# Tuning a minibinder against a Diabrotica THAP domain protein

The target is a THAP-type domain-containing protein from Diabrotica.

Target sequence: MVRYCVVCKKSSYLHPELSFHLFPVKNQLLFDMWLSVFGLNKEHISKNATVCSEHFKKHDLIIQPSGRVILRKGTVPINIYHKSPEPR

Starting binder: MKTIEEVFDEVLDEIPDEVYDELLEAGIIDENDDDEEEDYKKIVKYLAKKHPKIGKKFAKKLAKAL

Modelled complex:
């Protein structure tokens, strides 16, 4: 199944090296924190919306022996690649 | 010595990604959820109904590790 990152719009088809992680549905606090980090509206997030691995700290991504990447418990994504030191 | 969480993660890692995605989309598992003991009961029940061959393998590996 092809996944798309709601933040950067990268696809799992074009970027097989990235992992895609569903919004946490069992923890409303974490869900709201994910929305807040990216300034997203709950009404515009599909139930299957994902965020790609580029928006997480490396130590929050756990690589299992099968190659599957999972999130460390309680992980909140970061918006770090929008914080470029580029002149504005 | 392995914790229950480590055993559970290892057995989950062996199921196909397609089935793992089904569990996530159905809300049976959540990568950020801390209540993994309740999750494994739901996973075994789901797999026994929908993917019985995978469910049998999952239950055997879990029982062997416990």
């Amino acid at each position: 199944m092809v996944r798309y990152c709601v933040v950067c719009k990268k696809s799992s088809y074009l970027h097989p090296e990235l992992s895609f992680h569903l919004f946490p549905v069992k923890n409303q606090l974490l869900f709201d924190m994910w929305l807040s980090v990216f300034g997203l509206n709950k009404e515009h997030i599909s139930k299957n919306a994902t965020v790609c691995s580029e928006h997480f700290k490396k130590h929050d991504l756990i690589i299992q022996p099968s190659g599957r990447v999972i999130l460390r418990k309680g992980t909140v994504p970061i918006n770090i690649y929008h914080k470029s030191p580029e002149p504005r | 010595m392995k914790t229950i969480e480590e055993v559970f993660d290892e057995v989950l890692d062996e199921i196909p990604d397609e089935v793992y995605d089904e569990l996530l989309e159905a809300g049976i598992i959540d990568e950020n959820d801390d209540d993994e003991e309740e999750d494994y009961k739901k996973i075994v029940k789901y797999l026994a109904k929908k993917h019985p061959k995978i469910g049998k393998k999952f239950a055997k590996k879990l029982a062997k590790a416990l």

All structures and binding effects here are computed predictions, not experimental measurements.

## Trial 1

Q: What does L24M/E25A/D30S do to the starting binder?

A: It is predicted to destabilize the complex, so the starting binder remains the working design. Originally, Leu24 packs against target Leu22, Glu25 forms a salt bridge with target Arg3, and Asp30 hydrogen-bonds to the backbone of target Val25 and Lys26. The variant cannot be placed reliably, leaving its contacts unknown.

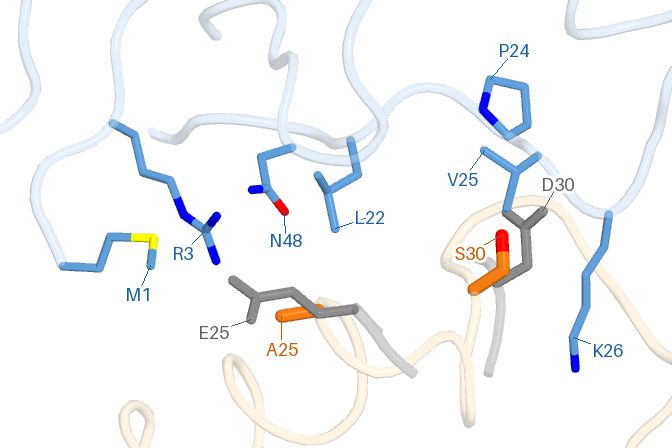
E25A and D30S near target Arg3, Val25 and Lys26, with old side chains in gray, new ones in orange and target residues in blue. Each close-up shows one of several predicted models, with close polar atoms joined by dashes; the description keeps to bonds found in a majority of the models.

## Trial 2

Q: How does D21Y/D34P fare?

A: The pair is predicted to be advantageous and enters the working design. In helix 2, Tyr21 trades the aspartate's salt bridge with target Arg3 for packing against Arg3 and Leu22, plus a hydrogen bond to the target's Phe20 backbone. A ring with a hydroxyl plausibly suits this partly greasy, partly polar patch. In the loop, Pro34 rests against target Lys73, which Asp34 only grazed.

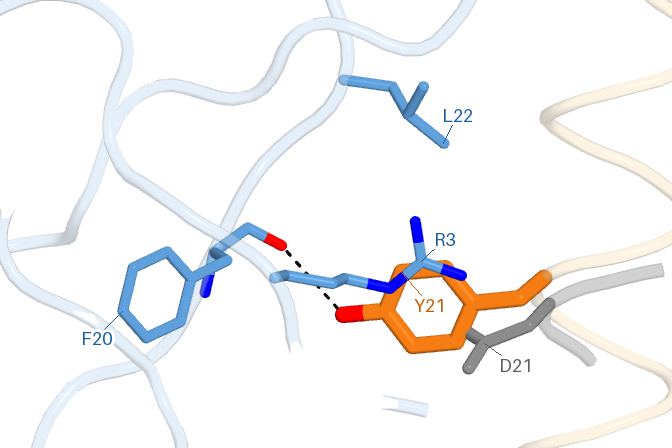
D21Y beside target Arg3, Phe20 and Leu22.

## Trial 3

Q: What happens with E31D/I43M?

A: The prediction is a less stable complex, and neither mutation is kept. The shorter Asp31 retains its hydrogen bonds to target His21 and the Leu71 backbone but stops packing against His21. Position 43, in helix 3, has no lasting contact either way. Helix 1 also loses contacts with target Gln64, so the cause is hard to locate.

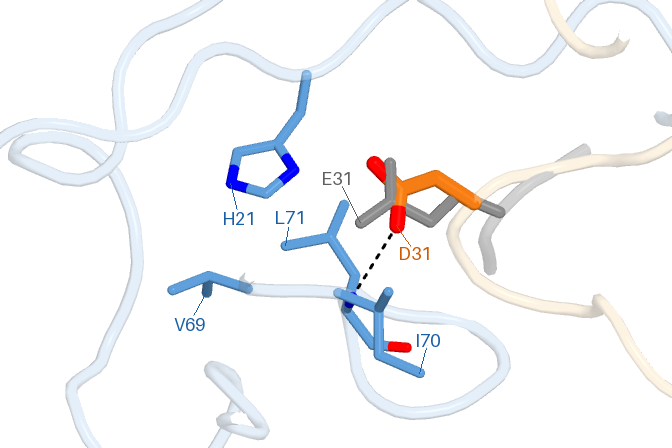
E31D among target His21, Ile70 and Leu71.

## Trial 4

Q: How does the loop respond to G27V/N32Y?

A: These mutations are predicted to be severely damaging and are dropped. Gly27 only skims target Val25 and Lys26, while Asn32 packs against target Leu71 and hydrogen-bonds to the backbone of Gly74 and Thr75. No dependable pose emerges for the variant. Valine may restrict a turn that needs glycine, or tyrosine may be too bulky.

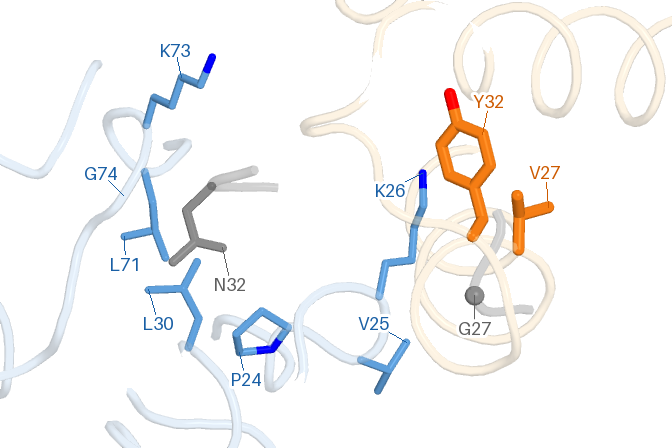
G27V and N32Y laid onto the earlier pose, near target Val25, Lys26, Leu71 and Gly74.

## Trial 5

Q: What is the effect of M1S/F8Y?

A: It is predicted to stabilize the complex, and both mutations carry forward. Neither the binder's N-terminal residue nor position 8 in helix 1 steadily touches the target, before or after. The contacts do not explain this gain.

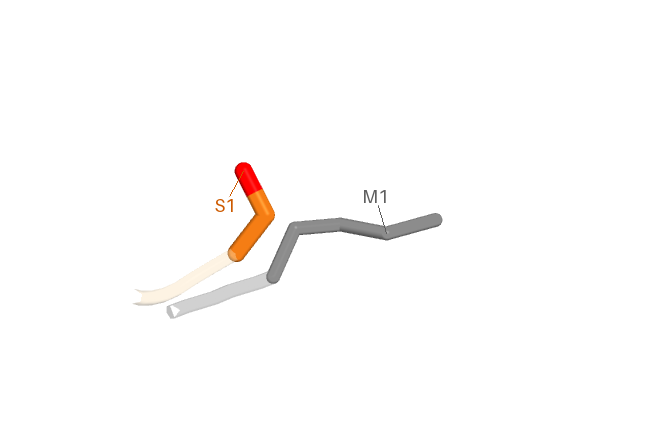
M1S, with no target residue close enough to draw.

## Trial 6

Q: What comes of L12M/D13G in helix 1?

A: A destabilized complex is predicted, so the working design stands. Met12 preserves the leucine's backbone hydrogen bond to target Arg68. Gly13, however, gives up the aspartate's packing on target Gln64 and Ser66 and its hydrogen bonds to Ser66. That loss is the likelier cause, and glycine also tends to weaken helices.

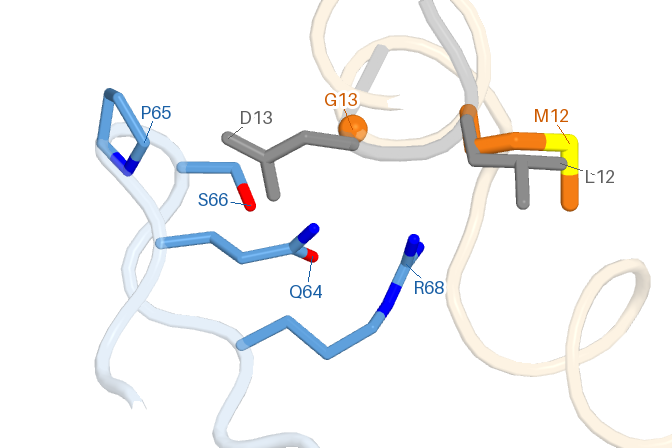
L12M and D13G facing target Gln64, Ser66 and Arg68.

## Trial 7

Q: What does D9Y/K42A bring?

A: This pair is predicted to be advantageous and is adopted. In helix 1, Tyr9 keeps the backbone hydrogen bond to target Gln64 and adds packing against target Ile70. In helix 3, Ala42 removes a positive charge that sat close to target Lys26. Added hydrophobic contact and reduced repulsion could each contribute.

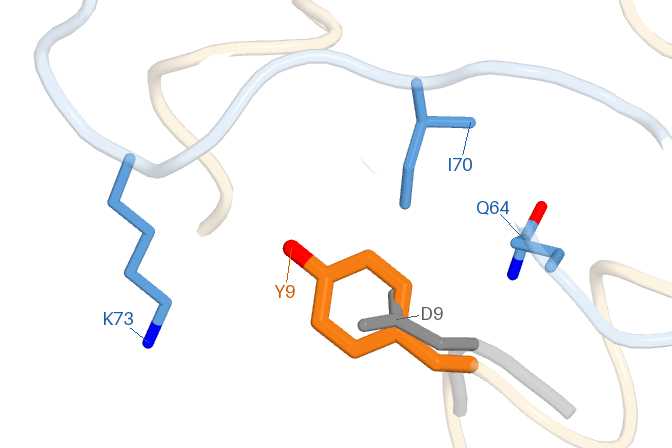
D9Y near target Gln64 and Ile70.

## Trial 8

Q: How do the phenylalanines of L12F/E31F perform?

A: They are predicted to destabilize the complex sharply and are discarded. Leu12 makes a backbone hydrogen bond to target Arg68, and Glu31 hydrogen-bonds to target His21 and the Leu71 backbone. The variant's placement is too uncertain to read. A phenyl ring cannot replace a carboxylate's hydrogen bonds, though crowding at position 12 is also possible.

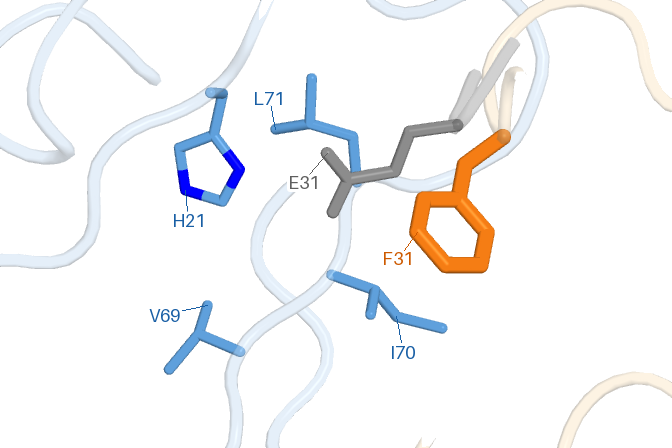
E31F beside target His21, Ile70 and Leu71.

## Trial 9

Q: Where does Y9H/Y20W/D30Q lead?

A: It is predicted to be damaging and is set aside. His9 largely loses the tyrosine's hold on target Gln64 and Ile70. Trp20, in helix 2, still packs on target Arg68 and now reaches Ile70, while Gln30 keeps its hydrogen bonds but stops packing on target Val25. Binder Tyr21 also slips off target Leu22. The scattered losses may outweigh the tryptophan's extra reach.

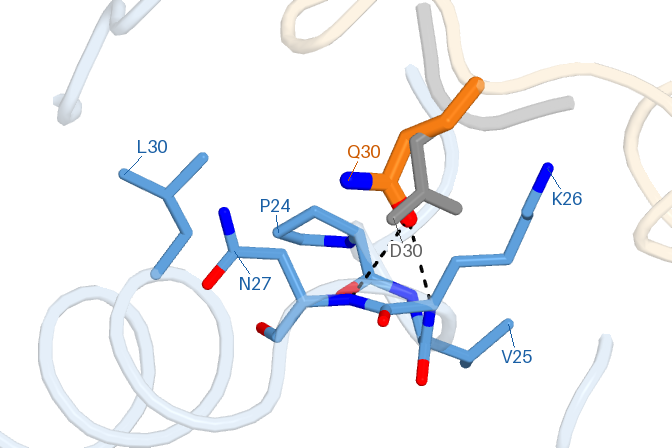
D30Q alongside target Pro24, Val25, Lys26 and Asn27.

## Trial 10

Q: What follows from L12I/E31D/N32A?

A: The complex is predicted to be stabilized, and all three join the working design. Ile12 maintains the backbone hydrogen bond to target Arg68. Asp31 still bonds to target His21 and Leu71 but leaves Ile70. Ala32 keeps the backbone pairing with target Gly74 while shedding contacts with Pro24, Leu71 and Thr75. Smaller residues may let the loop settle more comfortably, although the contacts show no gain. E31D was also in trial 3, so its partners seem to matter.

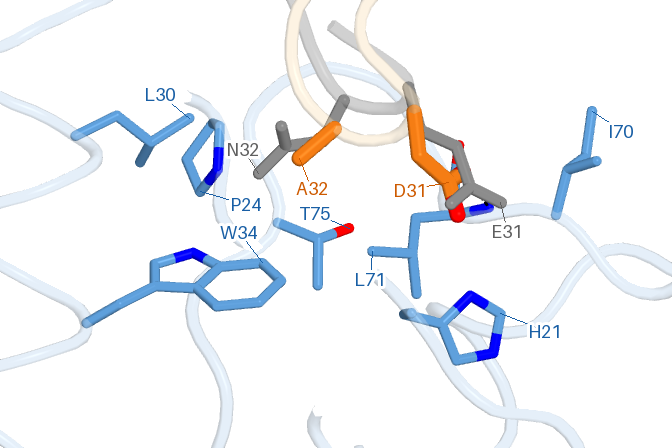
E31D and N32A near target His21, Pro24, Leu71 and Thr75.

## Trial 11

Q: What does I4L/D17P change?

A: It is predicted to destabilize the complex and is not retained. Position 4, in helix 1, stays clear of the target. At the start of helix 2, Pro17 only brushes target Arg68, where Asp17 made a salt bridge. That is the visible loss, but its effect cannot be separated from that of I4L.

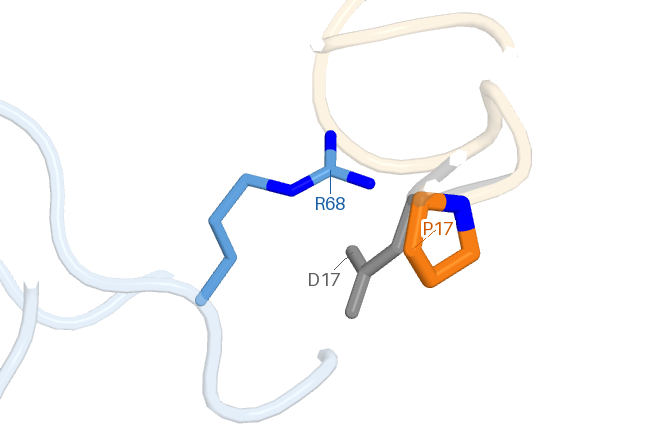
D17P next to target Arg68.

## Trial 12

Q: How does L24I/E36K/D39N turn out?

A: The predicted damage is large, and the working design is unchanged. Ile24 packs on target Leu22 as leucine did. In helix 3, Lys36 loses the salt bridge to target Lys73, and Asn39 reduces the one with target Lys26 to a hydrogen bond. These lysines probably favor acidic partners.

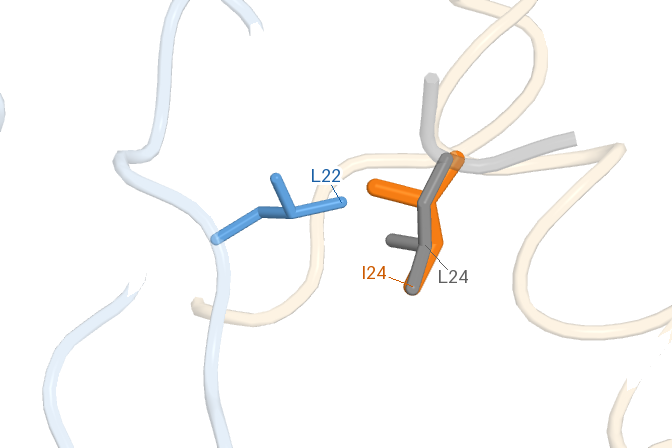
L24I against target Leu22.

## Trial 13

Q: What is the result of D13E/P16Q/D31N?

A: This set is predicted to be strongly destabilizing and is rejected. Glu13 keeps the hydrogen bonds to target Ser66 but no longer packs on it, and loop position 16 hardly reaches target Arg68 in either form. Asn31 swaps its hydrogen bonds to target His21 and Leu71 for one to the Leu22 backbone. This site may need a carboxylate, though removing Pro16 could also loosen the binder.

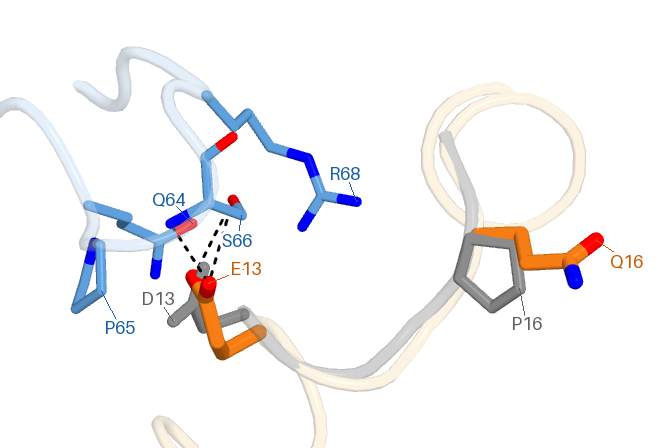
D13E and P16Q near target Gln64, Ser66 and Arg68.

## Trial 14

Q: What about D33N/E36D?

A: It is predicted to be highly damaging, so neither mutation stays. In the loop, Asn33 still touches target Asn27 but loses the hydrogen bond to it and the packing on target Leu30. Asp36 loses the salt bridge to target Lys73. Chemically modest swaps can apparently be costly, though either could be responsible.

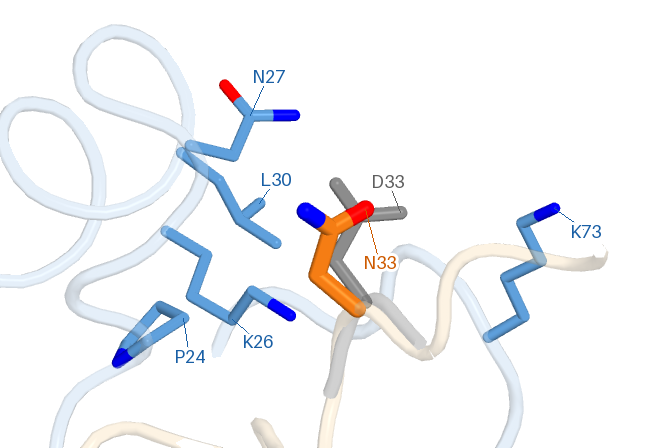
D33N near target Asn27 and Leu30.

## Trial 15

Q: How does I15L/D17P/I43M compare?

A: The trio is predicted to stabilize the complex and is carried forward. Leu15, just before helix 2, keeps the backbone hydrogen bond to target Arg68, and Met43 makes no lasting contact. Pro17 again forfeits the Arg68 salt bridge, which is therefore dispensable here. Binder Ala32 gains packing on target Pro24. Proline often suits the start of a helix and may work better beside Leu15, but no mutation is tested alone.

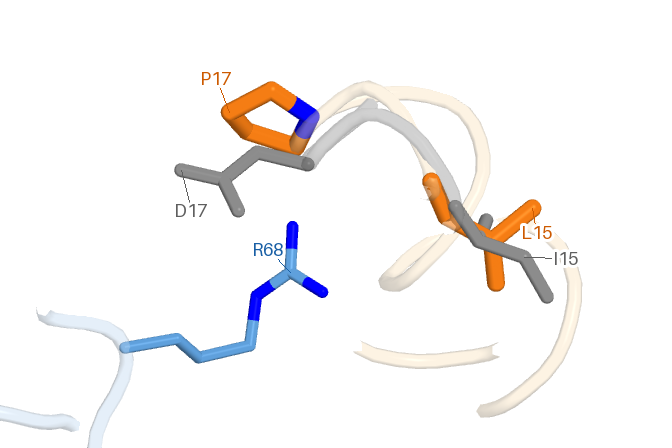
I15L and D17P beside target Arg68.

## Trial 16

Q: What does E18D/P34E/E36Y do?

A: A large destabilization is predicted, and the mutations are left behind. Position 18, in helix 2, has no steady partner. Glu34 packs on target Lys73 but lacks the backbone hydrogen bond that Pro34 made to it, and Tyr36 keeps the packing on Lys73 without the salt bridge. Binder Ala32 also leaves target Pro24 and Trp34, suggesting that the loop has shifted.

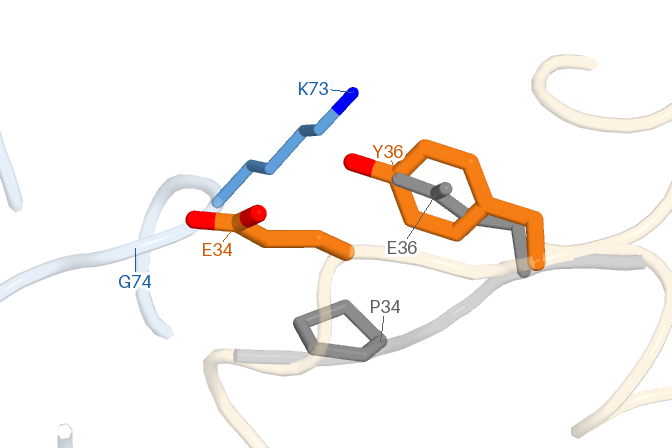
P34E and E36Y near target Lys73 and Gly74, with the old binder laid onto the new pose.

## Trial 17

Q: What is the outcome of Y21S/E36D?

A: The pair is predicted to be very damaging and is not adopted. Ser21 loses the tyrosine's contacts with target Arg3, Phe20 and Leu22. Asp36 keeps the salt bridge to target Lys73 this time but no longer packs against it. The missing ring is a plausible cause, although E36D also featured in the steep decline of trial 14.

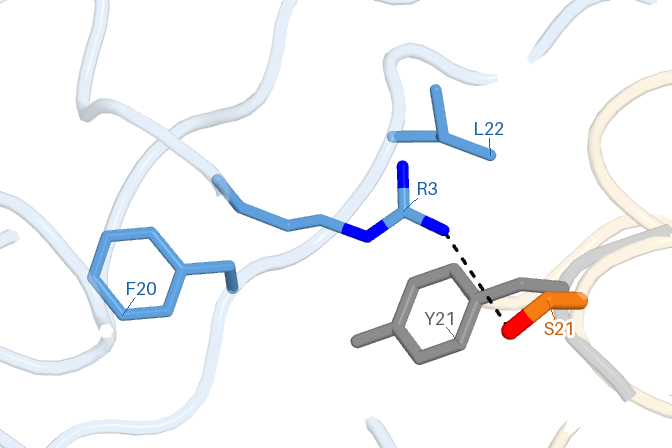
Y21S near target Arg3, Phe20 and Leu22.

## What the predictions favor

The best design comes from trial 15. It carries M1S/F8Y/D9Y/L12I/I15L/D17P/D21Y/E31D/N32A/D34P/K42A/I43M and is predicted to form a far more stable complex than the starting binder, with a confidently modelled interface.

Final binder: SKTIEEVYYEVIDELPPEVYYELLEAGIIDDADPDEEEDYKAMVKYLAKKHPKIGKKFAKKLAKAL

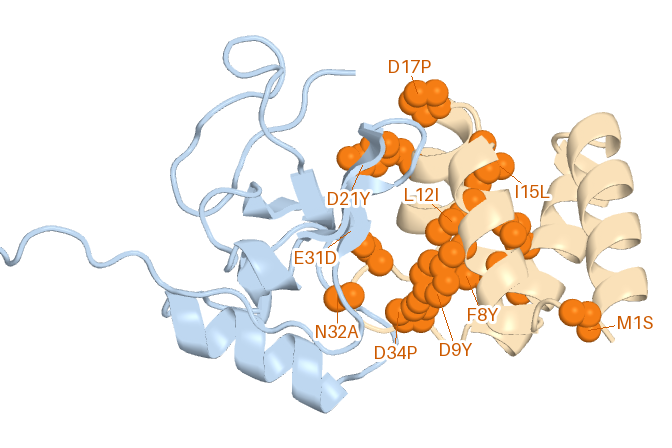
The final complex, with the target in pale blue, the binder in pale orange and side chains that differ from the start as orange spheres.

Because mutations came in groups, each preference is an inference. The predictions favor tyrosine at binder positions 9 and 21, covering target Ile70 and the Arg3/Leu22 patch, with Leu24 also on target Leu22. Binder Asp13 holds target Ser66, while aliphatic residues at 12 and 15 offer backbone hydrogen bonds to target Arg68, and Tyr20 packs against it.

In the binder's loop, they favor keeping Gly27 and Asp30, a carboxylate at 31 for target His21, a small residue at 32 near target Gly74, Asp33 for target Asn27, and Pro34 beside target Lys73. Binder Glu25, Glu36 and Asp39 supply acidic partners for target Arg3, Lys73 and Lys26, respectively.

The changes to avoid are bulky rings at binder positions 31 and 32, shrinking Asp13 or Tyr21, neutralizing the acids at 31, 33 or 39, replacing Glu36 even with aspartate, and placing positive charge near the target's lysines.